Fitting a nanobody to a Rieske domain

The site on this target, a Rieske domain-containing protein from Actinomycetes, poses a mixed chemical problem. Its strands carry water-avoiding side chains, while the neighboring loops are rich in threonines and acidic residues. A binder has to cover the first kind without stranding the polar groups of the second. All structures and binding effects here are predictions from modelled interfaces, not measurements.

Target sequence: MGAPGKRAGPNVDNDVPTHQEEPMTITIPDLAPRTSTTEELTWHDVCALEDLEVQWGEAARVAGRQVALFRVDAATVLAADQRDPHTGACVMARGILGSRGPAVTVASPLHKEVYDLGTGLCLNGDGPALPVHPVHVVEGRVLVGLAAA

Starting nanobody: QVQLQESGGGLVQPGGSLRLSCAASGFTLNNYLVGWFRQAPGKEREFVAASIFGSPFTNYADSVKGRFTISTDNAKNTVYLQMNSLNSGDTAVYYCAALRSVVARGTAAEPYDYWGQGTQVTVSS

Co-folded model of the target and the binder:
Amino acid sequence: MGAPGKRAGPNVDNDVPTHQEEPMTITIPDLAPRTSTTEELTWHDVCALEDLEVQWGEAARVAGRQVALFRVDAATVLAADQRDPHTGACVMARGILGSRGPAVTVASPLHKEVYDLGTGLCLNGDGPALPVHPVHVVEGRVLVGLAAA
Amino acid sequence: QVQLQESGGGLVQPGGSLRLSCAASGFTLNNYLVGWFRQAPGKEREFVAASIFGSPFTNYADSVKGRFTISTDNAKNTVYLQMNSLNSGDTAVYYCAALRSVVARGTAAEPYDYWGQGTQVTVSS
């Protein structure tokens, strides 16, 4: 009596929980692989957190540079260059957000290159990295750290 | 061995001043969001001031603007809160906190990655 084949599965690639409990107990190792925290950065007040829609990207001009801001959940904003390093086009704010394990990713809208938004590394090849920028959210303001040009 | 340690609290008369210090050990504060929070007995913890360590960015609660100044000293890995024109409403335990810049956190007092143990400030005539 066969039973059960039901591997038909719910196709949940890189499943992100629909928020179960508070993430305040998250260990730092999952979210802290960057080693450049001592880099000389200039911090810019870019926008209100409420200007950003969850699970969307927005382009911003920050000190003459084009930056893509991604609000990945109620409290978390990540930043990268708006310029896709593979194509040179300033399109990254329109990229598709996703996940790979604990990593948040963005897929370029033009060529499907997938970048890790924590490290900038291209995950589906040896292509150039997408520059990423540290972010702080402070009292409803989104601040982006940029290295000198 | 990672910790934040506050100091500089005490008893002060209304109108007086204190400088709080928060020294980090076991890690460097550069580019961390650093902040001061306070909690009076029976009240919720509230935001006081924040800075990004090593930058000119500052942000203050309305109730302390013009009276308190946050600053940082890179060489000492220390953040300060200069509190002037103190009044009885400033009586509280003051906490230092630090949040890593790798992943942005929300605007609430929590969750910060690291918290100090607190230092008591008492303003009384």
């Amino acid at each position: 009596m066969g039973a059960p084949g039901k591997r038909a599965g719910p196709n949940v690639d890189n499943d992100v929980p629909t928020h179960q409990e508070e993430p305040m107990t998250i260990t730092i190792p999952d979210l802290a692989p960057r080693t450049s925290t001592t880099e000389e950065l200039t911090w810019h007040d870019v926008c209100a957190l409420e200007d950003l829609e969850v699970q969307w990207g927005e382009a911003a001009r920050v000190a003459g540079r084009q930056v893509a801001l991604f609000r990945v959940d109620a409290a978390t904003v990540l930043a990268a260059d708006q310029r896709d390093p593979h194509t040179g086009a300033c399109v990254m704010a329109r990229g598709i957000l996703g996940s790979r394990g604990p990593a948040v990713t963005v897929a370029s809208p033009l060529h499907k290159e997938v970048y890790d938004l924590g490290t900038g590394l291209c995950l589906n090849g040896d292509g150039p990295a997408l520059p990423v920028h540290p972010v702080h959210v402070v009292e409803g303001r989104v601040l982006v750290g940029l290295a000198a040009a | 061995q990672v910790q934040l340690q506050e100091s500089g609290g005490g008893l002060v008369q209304p109108g007086g001043s204190l400088r709080l210090s928060c020294a980090a050990s076991g890690f460097t504060l550069n580019n961390y969001l650093v902040g001061w929070f306070r909690q009076a007995p029976g009240k919720e913890r509230e935001f006081v001031a924040a800075s990004i360590f090593g930058s000119p960015f500052t942000n203050y609660a309305d109730s302390v603007k013009g009276r308190f100044t946050i600053s940082t000293d890179n060489a000492k890995n220390t953040v300060y809160l200069q509190m002037n024109s103190l009044n009885s409403g400033d009586t509280a335990v003051y906490y230092c906190a630090a949040l890593r810049s790798v992943v942005a956190r929300g605007t609430a007092a929590e969750p910060y990655d690291y918290w100090g143990q607190g230092t008591q400030v008492t303003v009384s005539s």

Residues are numbered sequentially along each chain, not by an antibody scheme. The three binding loops are CDR1, CDR2 and CDR3. Each trial edits the running best, which at first is the starting nanobody.

Problem: Suppose we introduce N30F/P111F. What happens to binding?

Solution: Predicted binding falls sharply, and the model cannot place the variant reliably. Binder N30, in CDR1, rests on target T38 and hydrogen-bonds to the backbone of T37 and T38, which a phenylalanine side chain cannot do. That may explain the loss, although P111, a CDR3 residue with no regular contact, could matter for loop shape.

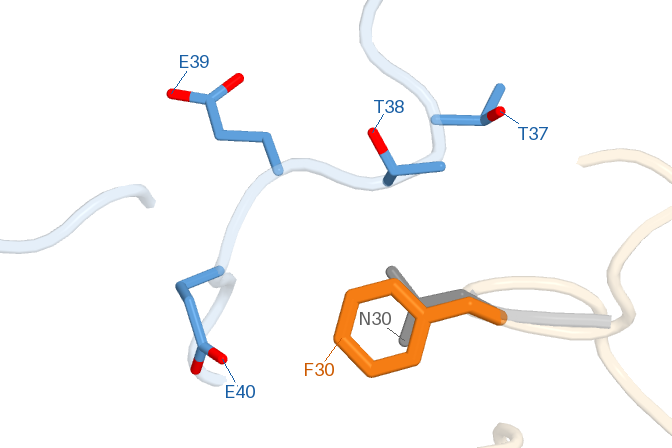
N30F near target T37, T38, E39 and E40, with the old side chain gray, the new one orange and target residues blue. Throughout, dashed lines are the polar contacts of just the one model drawn; the text follows the consensus of the predictions, so the two can differ.

Problem: What is the binding outcome of F57D/D113N?

Solution: A large predicted reduction, with no dependable pose. Binder F57, in CDR2, lies against target V138 and L143, and aspartate would put a charge on that greasy patch. This seems a likelier cause than the edit to D113 in CDR3, which only grazes target I28.

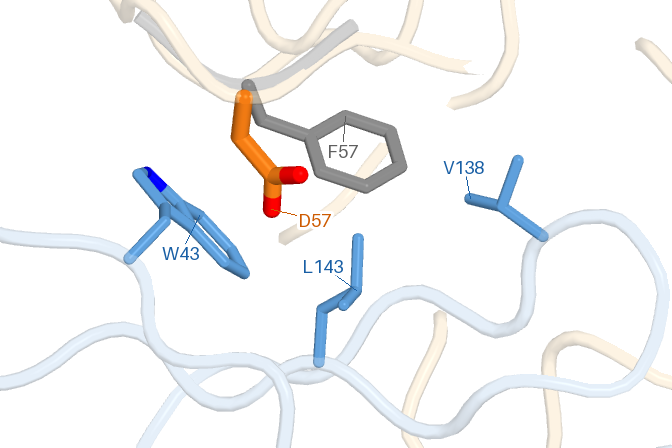
F57D beside target W43, V138 and L143.

Problem: Does S101L/D113Y reduce the binder's affinity for the target?

Solution: Yes, predicted affinity drops steeply, and the binder finds no settled position. The small S101 of CDR3 sits against target W43 and H136, where leucine may not fit. The bulky tyrosine at 113 could also contribute.

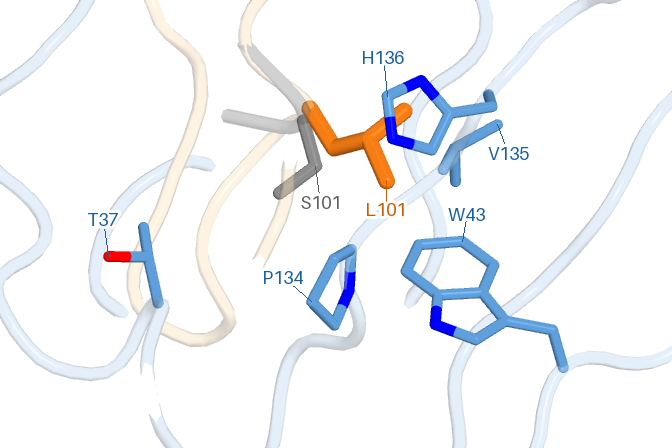
S101L among target T37, W43, P134, V135 and H136.

Problem: Does V103A/D113W weaken binding?

Solution: No, predicted binding looks about the same. Both CDR3 positions touch the target only lightly, before and after. As the pose shifts, binder S101 trades target W43 for P134, and binder V102 settles against target L78. The tolerance of tryptophan at 113 suggests that S101L was the trouble in the previous trial. The starting design remains the running best.

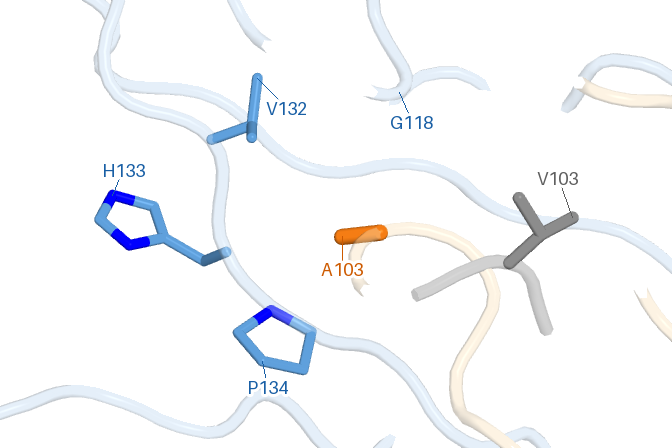
V103A near target G118, V132, H133 and P134.

Problem: After I52L/L99T, how well does this binder bind?

Solution: Probably far less well, since the model yields no trustworthy complex. Binder I52, in CDR2, nestles against target W43, H136 and L143, whereas L99 in CDR3 merely brushes H136. Leucine is as greasy as isoleucine but branches at a different carbon, so shape may matter here.

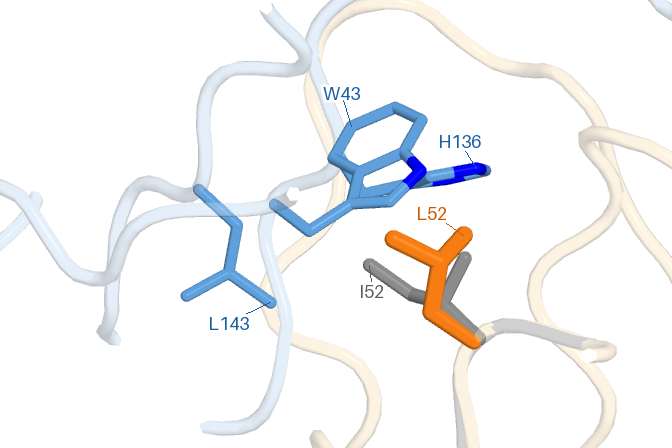
I52L against target W43, H136 and L143.

Problem: Is binding worse or better with I52L/T107Y?

Solution: Much worse in the prediction, again without a reliable pose. Binder T107, in CDR3, has no lasting target contact to lose. Two failures sharing I52L point toward that edit, though it is never tested alone.

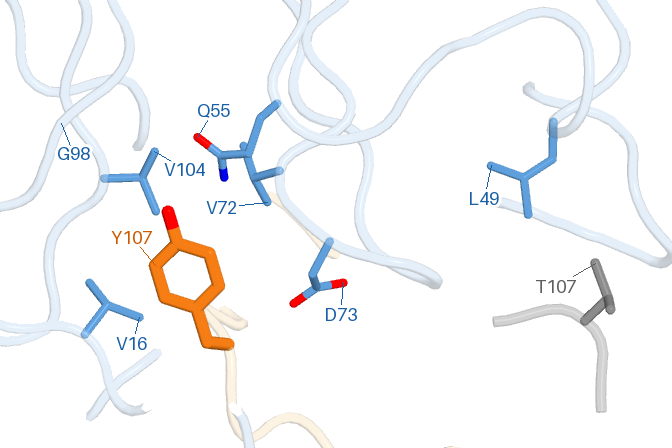
T107Y with target V16, L49, Q55, V72, D73, G98 and V104.

Problem: Suppose we make N30R/V102G. How does binding respond?

Solution: Predicted binding increases, and this variant becomes the running best. Binder R30 gives up the asparagine's backbone hydrogen bonds, but keeps contact with target T38 and forms a salt bridge with E40. In CDR3, V102 only skimmed target L78, while G102 makes a backbone-to-backbone hydrogen bond with V135, perhaps because losing the side chain lets the chains approach. The pose shifts, and binder R100 leaves target I28. Either edit could account for the gain.

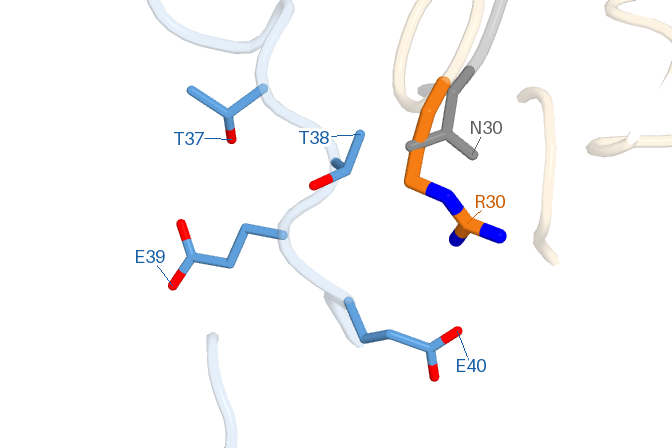
N30R beside target T37, T38, E39 and E40.

Problem: What is the outcome for binding of R30Y/R105F?

Solution: A predicted reduction. Binder Y30 stays on target T38 and hydrogen-bonds to the backbone of E39 and L41, but the E40 salt bridge is gone. In CDR3, R105 grazed target A75 and V137, and F105 grazes only V137. In the shifted pose, binder S101 and G102 gain hydrogen bonds to the target backbone, while N31 loses its bond to target E39 and S101 leaves H136. The new bonds apparently fail to repay the losses.

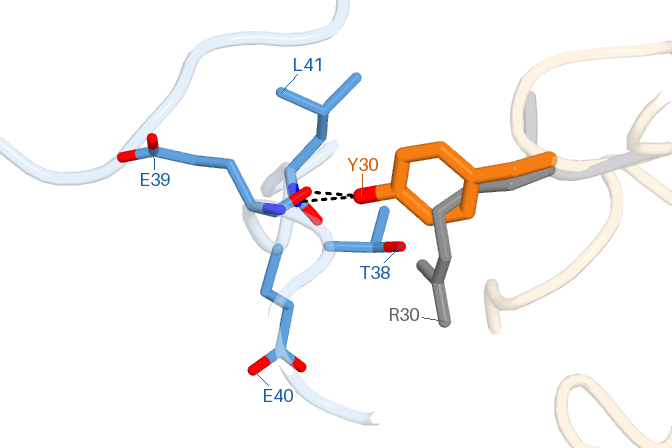
R30Y near target T38, E39, E40 and L41.

Problem: Does R30D/S55I lower affinity for the target?

Solution: Yes, computed affinity falls heavily, and no clear pose emerges. Aspartate replaces the binder's positive partner for target E40 with a negative charge, so repulsion is a plausible cause. S55, in CDR2, has only glancing contact with target W43, but isoleucine there might add crowding.

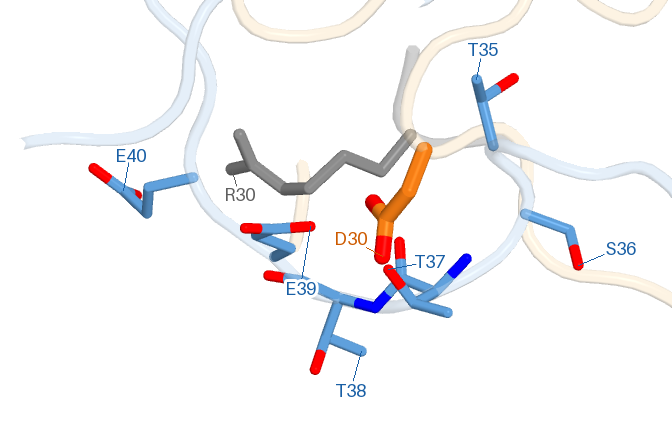
R30D alongside target T35 through E40.

Problem: Does S101G/R105M weaken binding?

Solution: No, it greatly strengthens predicted binding and gives a new running best. Binder S101 pressed on target H136, whereas G101 only brushes L31, V135 and H136. The uncharged M105 rests on target A75, which arginine hardly reached. With the pose shifted, binder G102 adds a backbone hydrogen bond to target V77, I52 gains V138, and F57 moves from V138 to W43. Binder N31 loses its hydrogen bond to W43, and L33 leaves V138. Glycine may let CDR3 lie closer to the strands, though its share cannot be separated from methionine's.

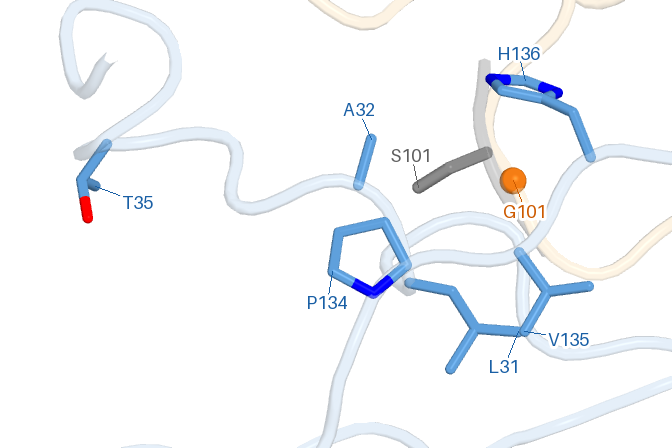
S101G among target L31, A32, T35, P134, V135 and H136.

Problem: After R100L/D113V, how well does the nanobody bind?

Solution: Probably far less well than the running best. By this stage binder R100, in CDR3, forms a salt bridge with target D30. In a shifted pose, L100 lies against target A32 and T37 instead, V113 gains contact with P29, and binder F57 reaches D45. The added packing seems a poor exchange for the charge pair.

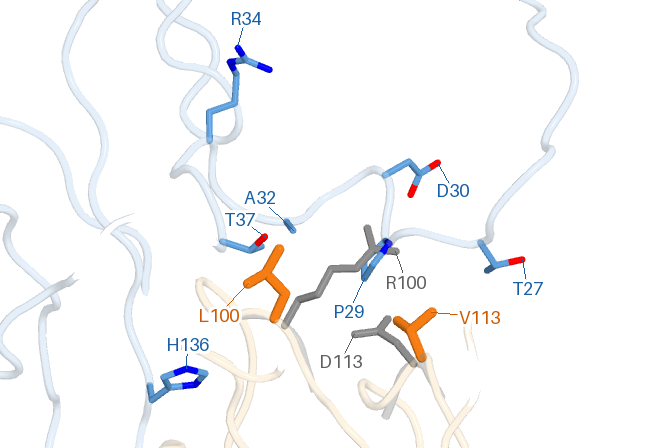
R100L/D113V with target T27, P29, D30, A32, R34, T37 and H136.

Problem: Is binding to the target worse or better with M105Y/G106V?

Solution: Better, as modelled, and both edits join the running best. Binder Y105 keeps methionine's contact with target A75, extends to L49 and hydrogen-bonds to R71. A ring tipped with a hydroxyl suits a nonpolar patch with a polar neighbor. V106, where glycine had no consistent contact, just touches target V137, so tyrosine looks the likelier contributor. The pose shifts, and binder N31 no longer rests on target W43.

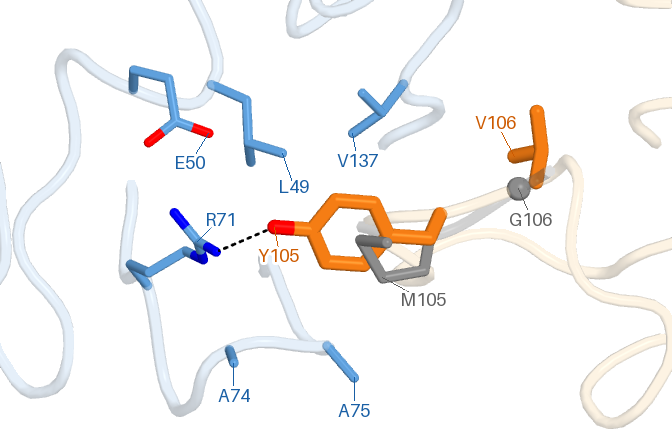
M105Y/G106V near target L49, E50, R71, A74, A75 and V137.

Problem: Suppose we introduce Y32G/G101L. What happens to binding?

Solution: Predicted binding decreases drastically, leaving no credible pose. Binder G101 lies just off target V135 and H136, and leucine there again accompanies a failure, consistent with a lack of room. Y32, in CDR1, only skims H136, but removing its ring might loosen the loop.

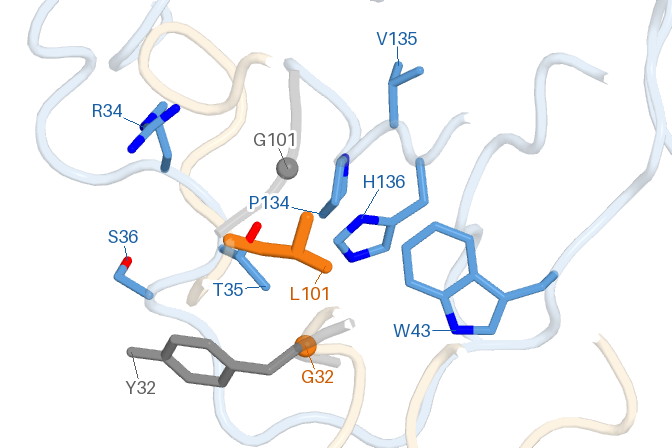
Y32G/G101L with target R34, T35, S36, W43, P134, V135 and H136.

Problem: What is the binding outcome of Y32S/G101Q?

Solution: A large computed reduction, and the placement is again uncertain. Polar glutamine does no better than leucine at binder position 101, which suggests that size is the obstacle. Both this trial and the previous one also remove Y32, however, so its loss remains a possible cause.

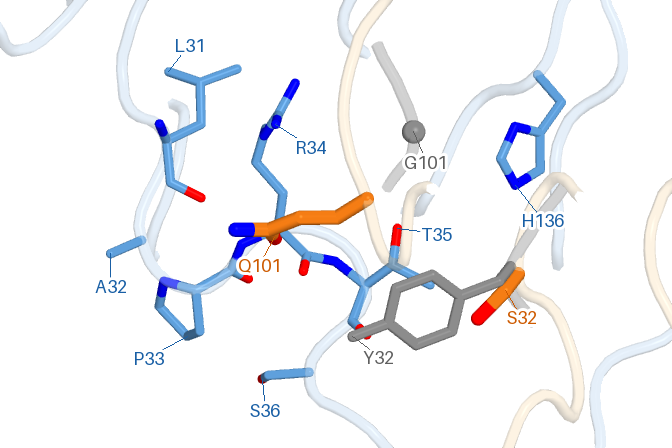
Y32S/G101Q with target L31 through S36 and H136.

Problem: Does N31F/I52V reduce the binder's affinity?

Solution: Yes, modelled affinity drops severely, with no convincing complex. Binder N31, in CDR1, hydrogen-bonds to the backbone of target T37 and E39, rests on L41 and bonds to H136 through its own backbone. Phenylalanine cannot supply the side-chain bonds. Valine, meanwhile, shortens I52 where it meets target W43, H136, V138 and L143. Either change could be enough.

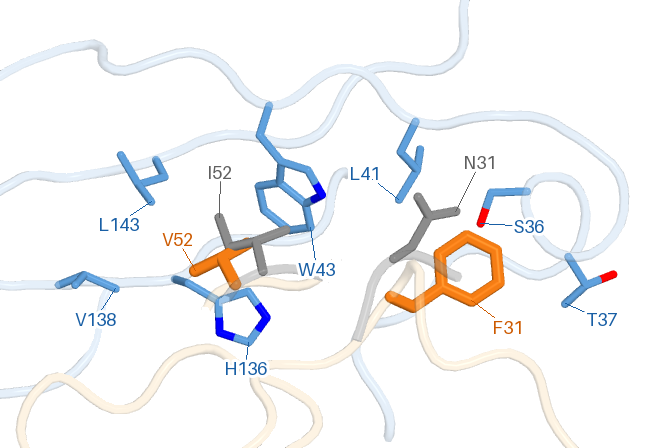
N31F/I52V among target S36, T37, L41, W43, H136, V138 and L143.

Problem: Does T28V/L33F weaken binding?

Solution: Yes, predicted binding is far weaker, and the model settles on no pose. Both edits are in CDR1. Binder T28 hardly meets target T38, but L33 lies against H136 and hydrogen-bonds to it through the binder's backbone. A larger ring could push that backbone out of reach.

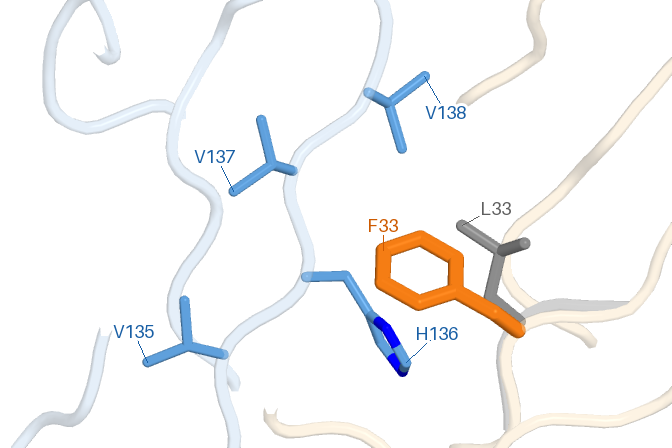
L33F beside target V135, H136, V137 and V138.

The best design overall is therefore the one reached with M105Y/G106V. It differs from the start by N30R/S101G/V102G/R105Y/G106V, has a confidently modelled interface and is predicted to bind far better.

Final sequence: QVQLQESGGGLVQPGGSLRLSCAASGFTLRNYLVGWFRQAPGKEREFVAASIFGSPFTNYADSVKGRFTISTDNAKNTVYLQMNSLNSGDTAVYYCAALRGGVAYVTAAEPYDYWGQGTQVTVSS

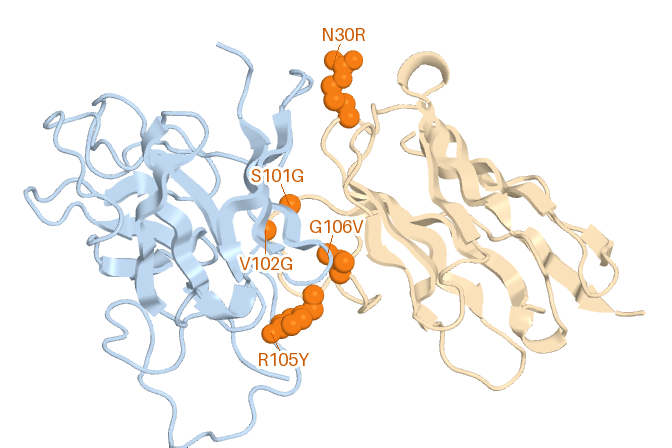
The whole final complex, with the target pale blue, the binder pale orange and side chains that differ from the start as orange spheres.

What does this target want from a binder? Since all edits came in pairs, the preferences are inferences. The predictions favor a hydrophobic center, with binder I52 and F57 covering the patch formed by target W43, H136, V138 and L143. In CDR1 they favor N31 bonding to the backbone of target T37 and E39, with N31 and L33 both holding H136. Arginine does best at binder position 30, although the final model shows it engaging T38 rather than making the earlier E40 salt bridge.

In CDR3, the predictions favor keeping R100, which can pair with target D30, and placing glycines at 101 and 102, with G102 bonding to the backbone of target V77 and V135. Binder A104 and Y105 cover target L49 and A75, with A104 bonding to the A75 backbone and the tyrosine reaching R71. The predictions argue against acids at binder positions 30 and 57, aromatic rings at 30, 31 and 33, long side chains at 101, leucine at 100, and even the conservative swaps of I52 to leucine or valine.